Engineer: The target is nitrogen fixation protein NifQ: MKTAIYDILMSGRNPDEAFSDARFFALCISHRAMERKGNISMALGLETRQLRHLFSRYFPQIEESRSTAQCTKVYLHSAAGGTFLCQCQGKENKAPARDEETGDLVKLLLDHRAGVHQATEWVAAILAAGCLGNDHLWQDLGLTSREDLSDIIKHHFPGLYFKNTGNMKWKKFFYKQLCDQAEVRLCQAPSCAVCHDYAQCFGPEDANGWNLLAAQG

The starting minibinder is: PSYLQRLMELMRRYIREFQQILREHREEKESSGGGITEQEEENFQDPADFLYFLYAALLLMIKRAAVREGANEEELEEIRRFEEIFANL

Folding the sequences together gives this model.
Amino acid sequence: MKTAIYDILMSGRNPDEAFSDARFFALCISHRAMERKGNISMALGLETRQLRHLFSRYFPQIEESRSTAQCTKVYLHSAAGGTFLCQCQGKENKAPARDEETGDLVKLLLDHRAGVHQATEWVAAILAAGCLGNDHLWQDLGLTSREDLSDIIKHHFPGLYFKNTGNMKWKKFFYKQLCDQAEVRLCQAPSCAVCHDYAQCFGPEDANGWNLLAAQG
Amino acid sequence: PSYLQRLMELMRRYIREFQQILREHREEKESSGGGITEQEEENFQDPADFLYFLYAALLLMIKRAAVREGANEEELEEIRRFEEIFANL
């Protein structure tokens, strides 16, 4: 089913928008939809309004179908009143309560943005939400590889991409950048206890020959 | 293949999986006694409603492509079968 969702989203993509952005969004959306947690926009770290704008921009044929279907249902309900009413506004969920960790991650990412494209803000929010997961960032986002993740970071946040000279796991790298910005001797990113996976950032990739000091090359 | 043919191939590939998942979701709602609420129109909130929406979106994209490209009788008949399946979800 994840593959089905991805293929349908991509078949309705806006050809005028970057394929790499559309692919990233389609993979992340399909992954969160398959988690069955009941709130896709919150899992992506986006408000419902932001997710609609994302669909309007990247998957416009699909968004048009949603708006048409909603208007049809509202019209049938209003038939007794004789007035056509379009309720194309869904219930607006509250903005996800952005805790200090997620807010700091979004700020870090946006401080290194390539430009002012609106998609960069959505990518930053999605990456920050993915950092709360327990696995490698690309796995928690539903990407097919680390290379998929590195490519989207290079495209939207080149300043951070080129700073990762040691090829660190991306979650570890982002938290290290936050600690370095705080100018402290010890890491003050949301404590190692809050990031239960900090030791797992040195997991199978590290156990399989990653050198934590490789950046000394 | 044309855009219409690519969309129809997607529907052929996934239609049975859509039917199975949406039928299971409908049965869960009926056994829980939750009833069908018409206020829950936000497709981005519930994964099963999102899948229903995607099926509807694909069918609508197929129908638009069929008009734009001038679908033949075999294609139109197959599209009618997709509509019948959707109506019985």

Analyst: Every structure here is a computed model of binder and target, and every outcome is a prediction rather than a measurement.

Engineer: The first step is D46N, in the binder's second helix, where Asp46 has no steady target contact. Say whether it raises binding.

Analyst: It doesn't; it lowers predicted binding sharply. Asn46 makes no steady contact either, but the binder shifts, losing Phe44's backbone hydrogen bond to target Ile40 and Phe53's contact with target Ile62. Direct contacts don't explain why aspartate matters.

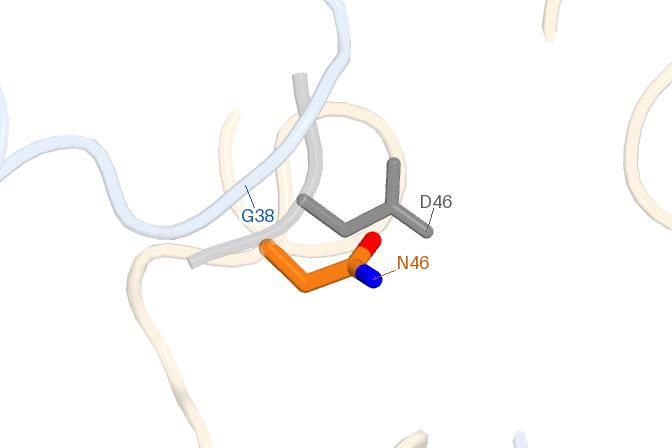
D46N beside target Gly38, with the old side chain gray, the new one orange and target residues blue. Here and below, any dashes link polar atoms that lie close in one sampled model; only those that persist from model to model count as bonds in the text.

Engineer: Binder Phe44 lies against target Leu51, Arg52, Phe55 and Arg66, besides that backbone bond, and binder Leu58 touches target Ile8. Do F44Y and L58V together make it bind better?

Analyst: No, it is predicted to bind far worse, with no reliable placement on the target. An added hydroxyl or a shortened hydrophobic side chain could each spoil the fit; this step can't separate them.

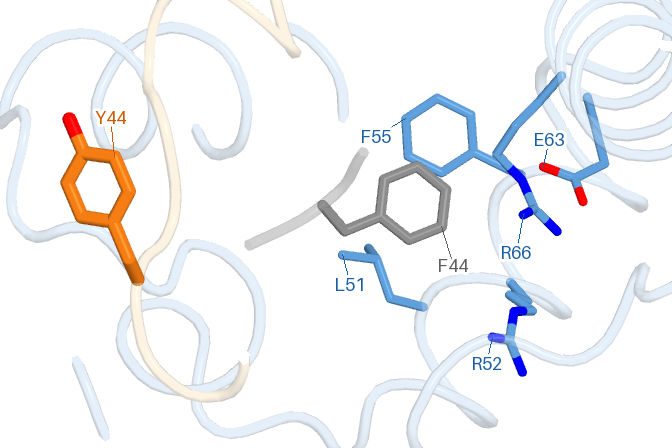
F44Y overlaid on the earlier pose, near target Leu51, Arg52, Phe55 and Arg66.

Engineer: In the second helix, Glu38 has no steady contact, while Phe53 meets target Ile62, Ser65 and Arg66. Does E38Q with F53L favour binding or disfavour it?

Analyst: The pair strongly disfavours it in the prediction, and no dependable pose emerges. Losing the ring's broad surface is a plausible cause, though neither change is isolated.

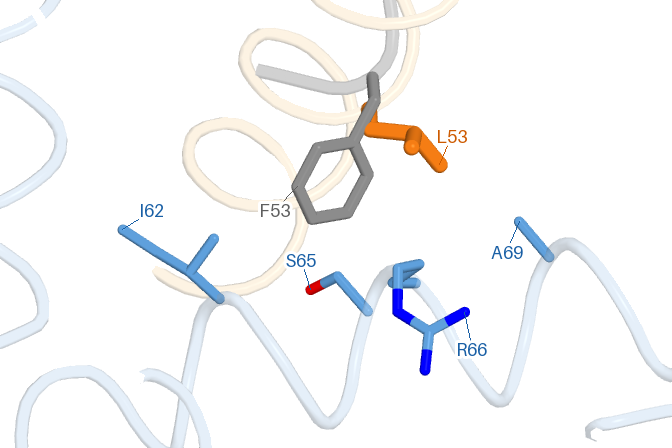
F53L overlaid on the earlier pose, near target Ile62, Ser65 and Arg66.

Engineer: Binder Ala57 rests against target Ile62. What would you expect from A57Y?

Analyst: Expect much weaker binding. The model can't place the binder with confidence, probably because tyrosine is too large for a space that holds a methyl group.

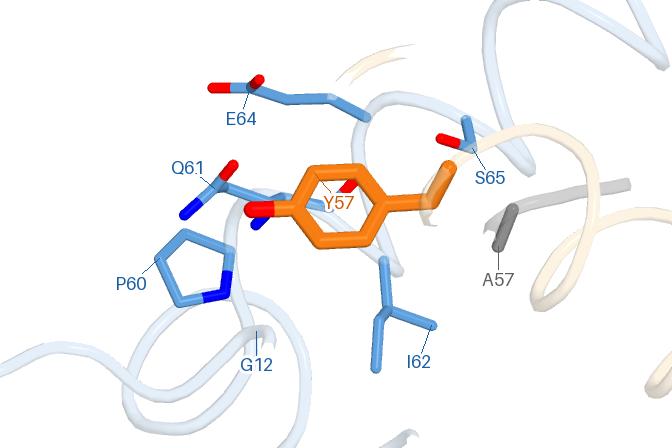
A57Y overlaid on the earlier pose, near target Gln61, Ile62 and Ser65.

Engineer: Binder Leu54 touches target Ile5 and Ile8. Where does L54H stand relative to the current lead, still the starting design?

Analyst: Far behind in predicted binding, with no trustworthy pose. A polar imidazole is likely a poor partner for two isoleucines.

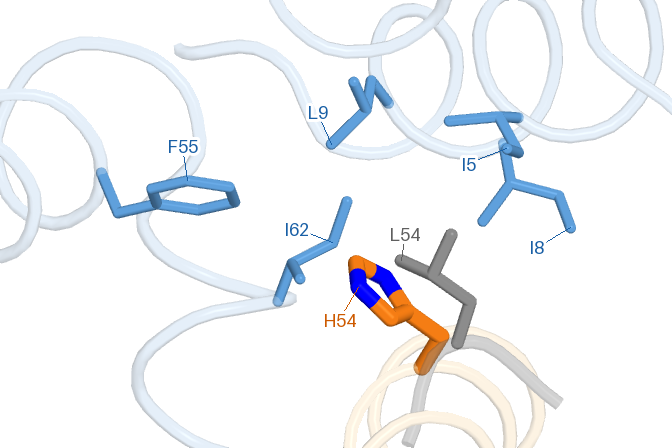
L54H overlaid on the earlier pose, near target Ile5, Ile8 and Leu9.

Engineer: Binder Gln45 hydrogen-bonds to target Asn39 and Thr48. Say whether Q45K raises binding.

Analyst: It doesn't; computed binding falls steeply, and the pose becomes uncertain. A positive charge may be unwelcome here, with target Lys91 nearby.

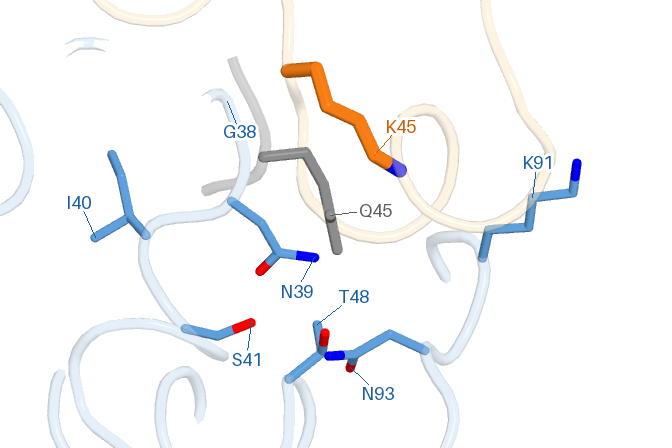
Q45K overlaid on the earlier pose, near target Asn39, Thr48 and Lys91.

Engineer: Does Q45L, replacing that same hydrogen-bonding glutamine, make it bind better?

Analyst: No, predicted binding stays about the same, so Gln45 remains. Leu45 touches target Ser41 and takes over the backbone bond to target Ile40 from binder Phe44, which also leaves target Leu51 and Arg52. Glutamine's hydrogen bonds seem replaceable, pointing to charge as lysine's problem.

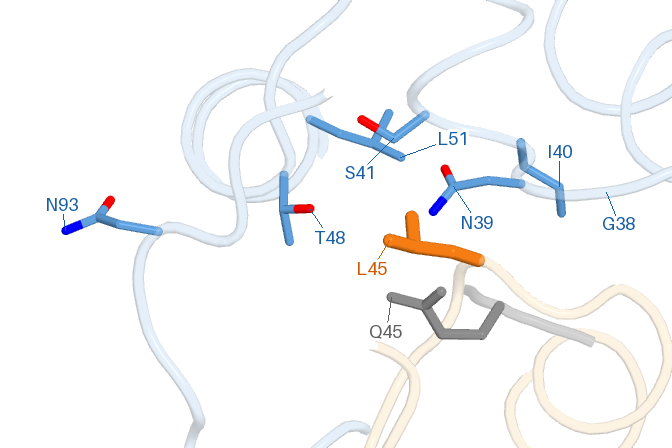
Q45L among target Asn39, Ile40, Ser41 and Thr48.

Engineer: Binder Phe50 sits among target Ile29, Ala33, Ile40 and Phe55. Does F50Y favour binding or disfavour it?

Analyst: It heavily disfavours modelled binding, leaving no convincing pose. This hydrophobic pocket probably offers the hydroxyl neither room nor a hydrogen-bond partner.

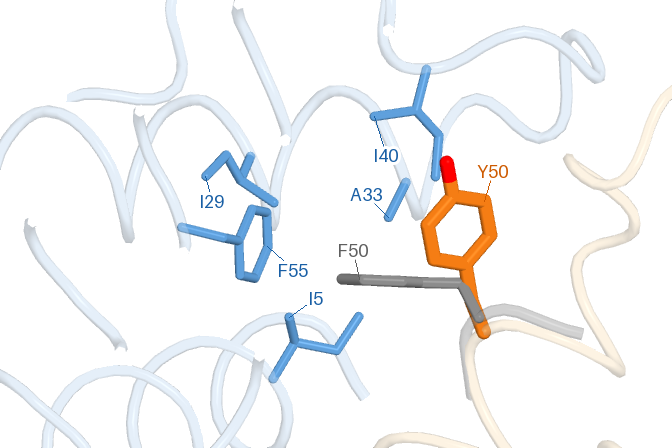
F50Y overlaid on the earlier pose, among target Ile29, Ala33, Ile40 and Phe55.

Engineer: What would you expect from F44V alone, removing the ring that meets target Leu51, Arg52, Phe55 and Arg66?

Analyst: Expect far weaker binding. No reliable pose is found. Short, branched valine likely can't span the surface that phenylalanine covers in this design.

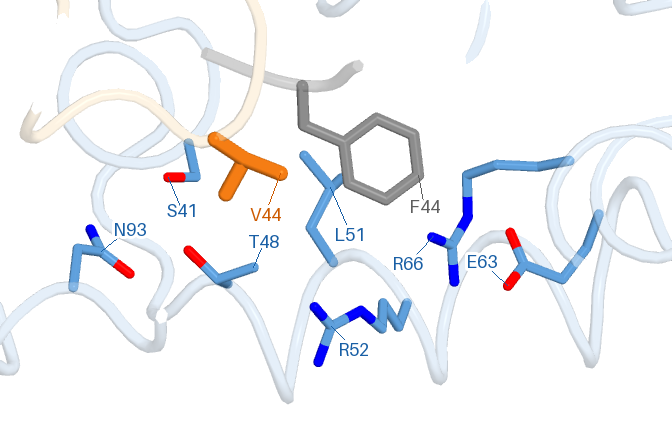
F44V overlaid on the earlier pose, near target Leu51, Arg52 and Arg66.

Engineer: Glu28, in the binder's first helix, has no lasting target contact. Where does E28Q stand against the current lead?

Analyst: Level with it in the prediction, and it isn't kept. Gln28 also stays clear of the target, which may be why its charge matters little. Binder Gln45 loses its bond to target Asn39 at no apparent cost.

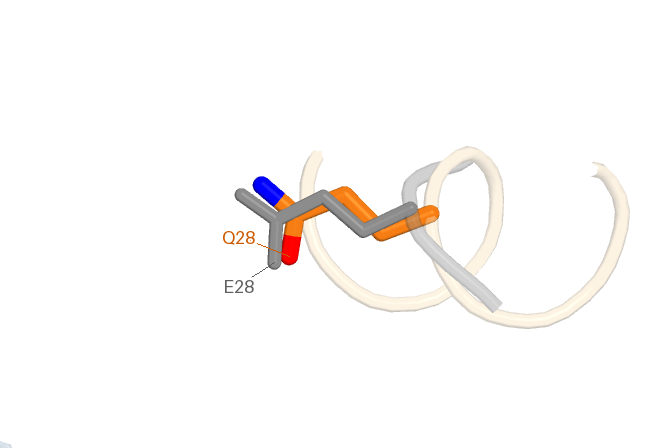
E28Q with the old binder overlaid on the new pose, and no target residue close enough to draw.

Engineer: Asn43, in the second helix, leans on target Arg66. Say whether N43D raises binding.

Analyst: It does, in the prediction, and this becomes the current lead. Asp43 keeps the contact and adds a salt bridge to Arg66. The likely benefit is a complementary charge with almost no change in shape.

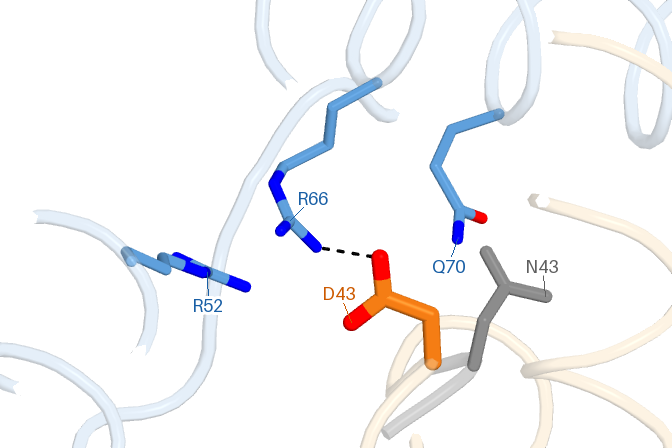
N43D near target Arg52, Arg66 and Gln70.

Engineer: Binder Tyr3, in the first helix, hydrogen-bonds to target Gln61 and the Ser11 backbone, while binder Ala57 touches target Ile62. Do Y3R and A57G together improve binding?

Analyst: Yes, predicted binding goes up, and both join the current lead. Arg3 keeps only the Ser11 bond, and Gly57's backbone bonds to target Ser65. The binder shifts: its Leu10 reaches target Ile8, its Phe53 reaches target Phe55, and its Glu24 pairs with target Arg36. It gives up the new Asp43 salt bridge, Tyr14's bond to target Asp7 and Phe44's bond to target Ile40. Glycine may allow a closer approach, consistent with A57Y, but neither change can take the credit alone.

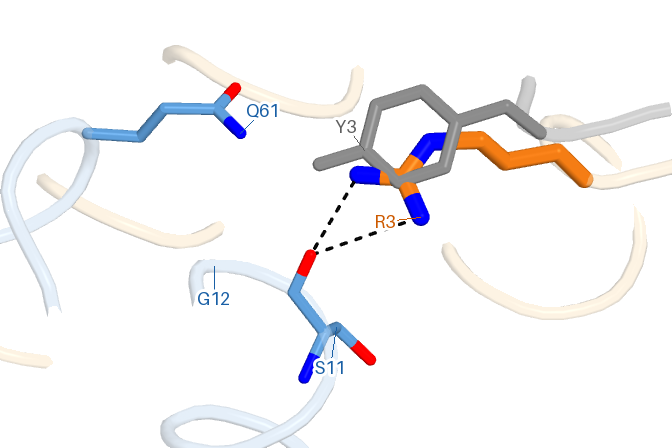
Y3R near target Ser11, Gly12 and Gln61.

Engineer: Binder Leu10 now touches target Ala4, Asp7 and Ile8, and binder Arg64 forms a salt bridge with target Glu64. Does L10N with R64I favour binding or disfavour it?

Analyst: It greatly disfavours predicted binding. The binder moves, with Asn10 grazing target Glu101 and Ile64 against target Phe202, while binder Glu17 and Ile21 leave target Met1. Losing the hydrophobic contact, the charge pair or both may dislodge it.

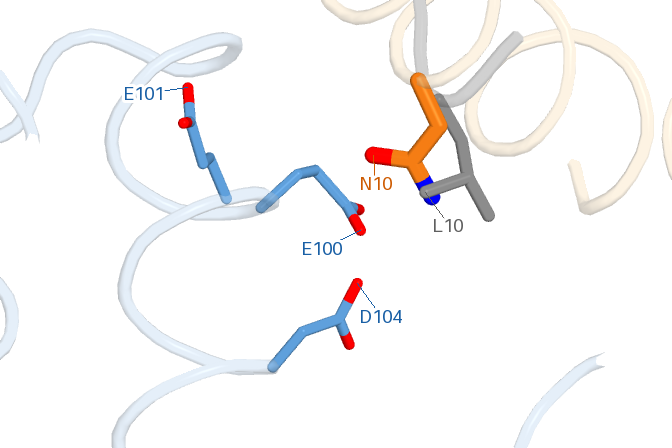
L10N with the old binder overlaid on the new pose, near target Glu100, Glu101 and Asp104.

Engineer: Ile21, in the first helix, contacts target Met1 and Arg36. What would you expect from I21A?

Analyst: Expect roughly unchanged binding, so Ile21 stays. Ala21 only brushes those residues. Binder Pro47 gains contact with target Gly38, and binder Phe86 loses target Thr72. Isoleucine's bulk seems to contribute little.

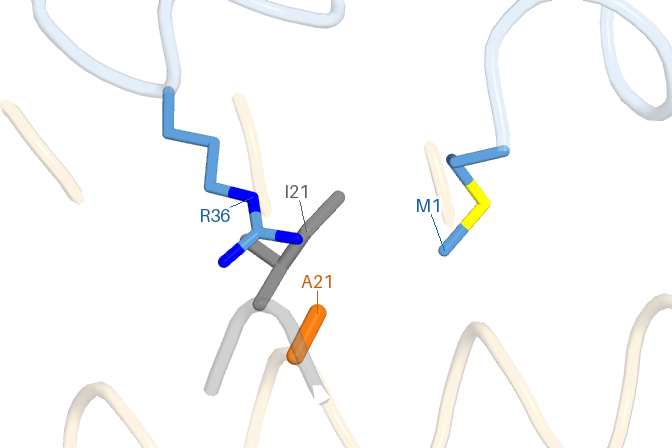
I21A beside target Met1 and Arg36.

Engineer: Binder Leu58 rests on target Ile8. Where does L58F stand relative to the current lead?

Analyst: Behind it in computed binding. Phe58 still touches Ile8, and binder Tyr14 regains its bond to target Asp7, but binder Met61 loses target Ser11. The ring may fit less comfortably, though the contacts don't clearly explain the drop.

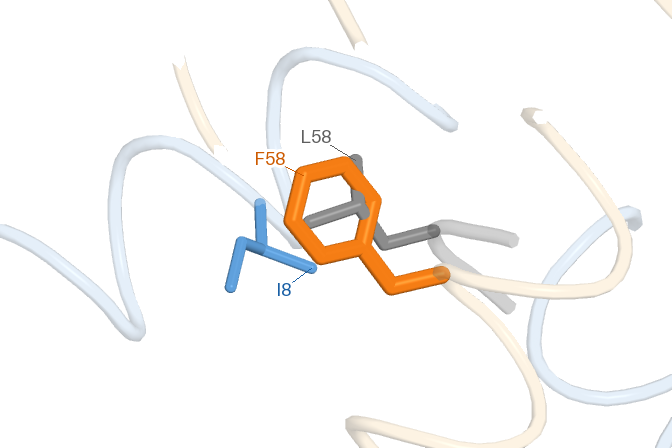
L58F beside target Ile8.

Engineer: Pro47, in the second helix, lies against target Arg36 and Lys37. Say whether P47L raises binding.

Analyst: It does raise predicted binding, and it joins the current lead. Leu47 touches target Ala33 and Arg36. Binder Asp43 now meets target Arg36 and bonds to the backbone of target Gly38, a residue binder Asp46 also touches, while binder Glu24 loses its salt bridge. Leucine probably reaches further toward the hydrophobic pocket, and removing proline may let the backbone adjust.

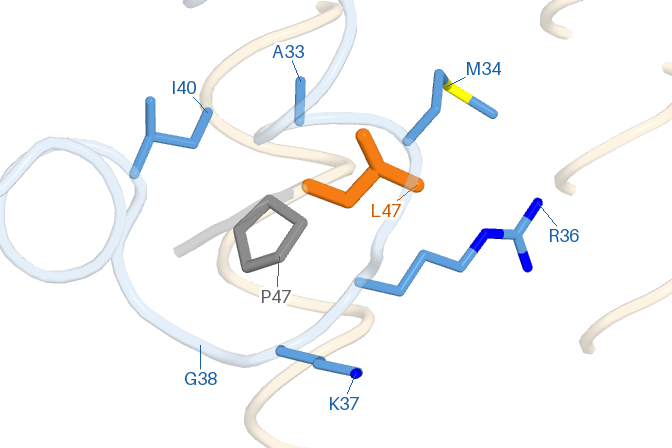
P47L near target Ala33, Arg36, Lys37 and Gly38.

Engineer: Binder Ile21 now touches just target Met1. Does I21V make it bind better?

Analyst: No, modelled binding stays about the same, and the change isn't kept. Val21 only skims target Met1 and Arg36. As with alanine, this position appears to tolerate a smaller side chain.

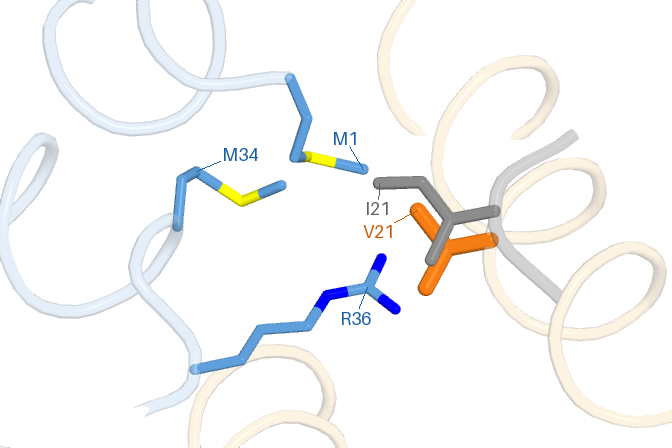
I21V near target Met1, Met34 and Arg36.

Engineer: Which design is best overall?

Analyst: The one carrying N43D, Y3R, A57G and P47L, predicted to bind far better than the start, with a confidently modelled interface: PSRLQRLMELMRRYIREFQQILREHREEKESSGGGITEQEEEDFQDLADFLYFLYAGLLLMIKRAAVREGANEEELEEIRRFEEIFANL

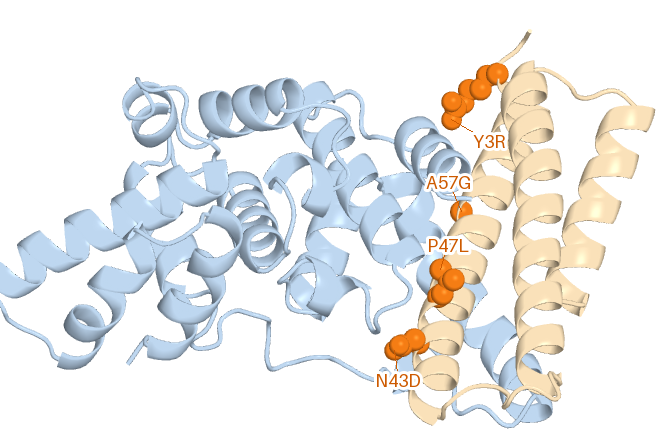
The final complex, with the target pale blue, the binder pale orange and side chains that differ from the start as orange spheres.

Engineer: What does this target want from a binder?

Analyst: The predictions favour a hydrophobic face on the binder's second helix. Phe50 fills the pocket of target Ile29, Ala33, Ile40 and Phe55, with Leu47 at its edge. Binder Phe53 covers target Phe55 and Ile62, and binder Leu51, Leu54 and Leu58 line target Met1, Ile5 and Ile8, helped by Leu10 and Tyr14 from the first helix.

Around that face, they favour aspartates at binder positions 43 and 46, beside the target loop from Arg36 to Asn39, and Arg3 together with Gly57. Binder Arg13 and Arg64 pair with target Asp7 and Glu64, respectively. Binder position 21 tolerates smaller residues, and 28 a neutral one.

They argue against polar groups at binder positions 50 and 54, aromatic bulk at 57 or 58, lysine at 45, asparagine at 46, and the pairing of Asn10 with Ile64. Replacing Phe44 with valine is costly in the starting pose, although Phe44 has no steady contact in the final one, so a position's role needs rechecking whenever the binder shifts.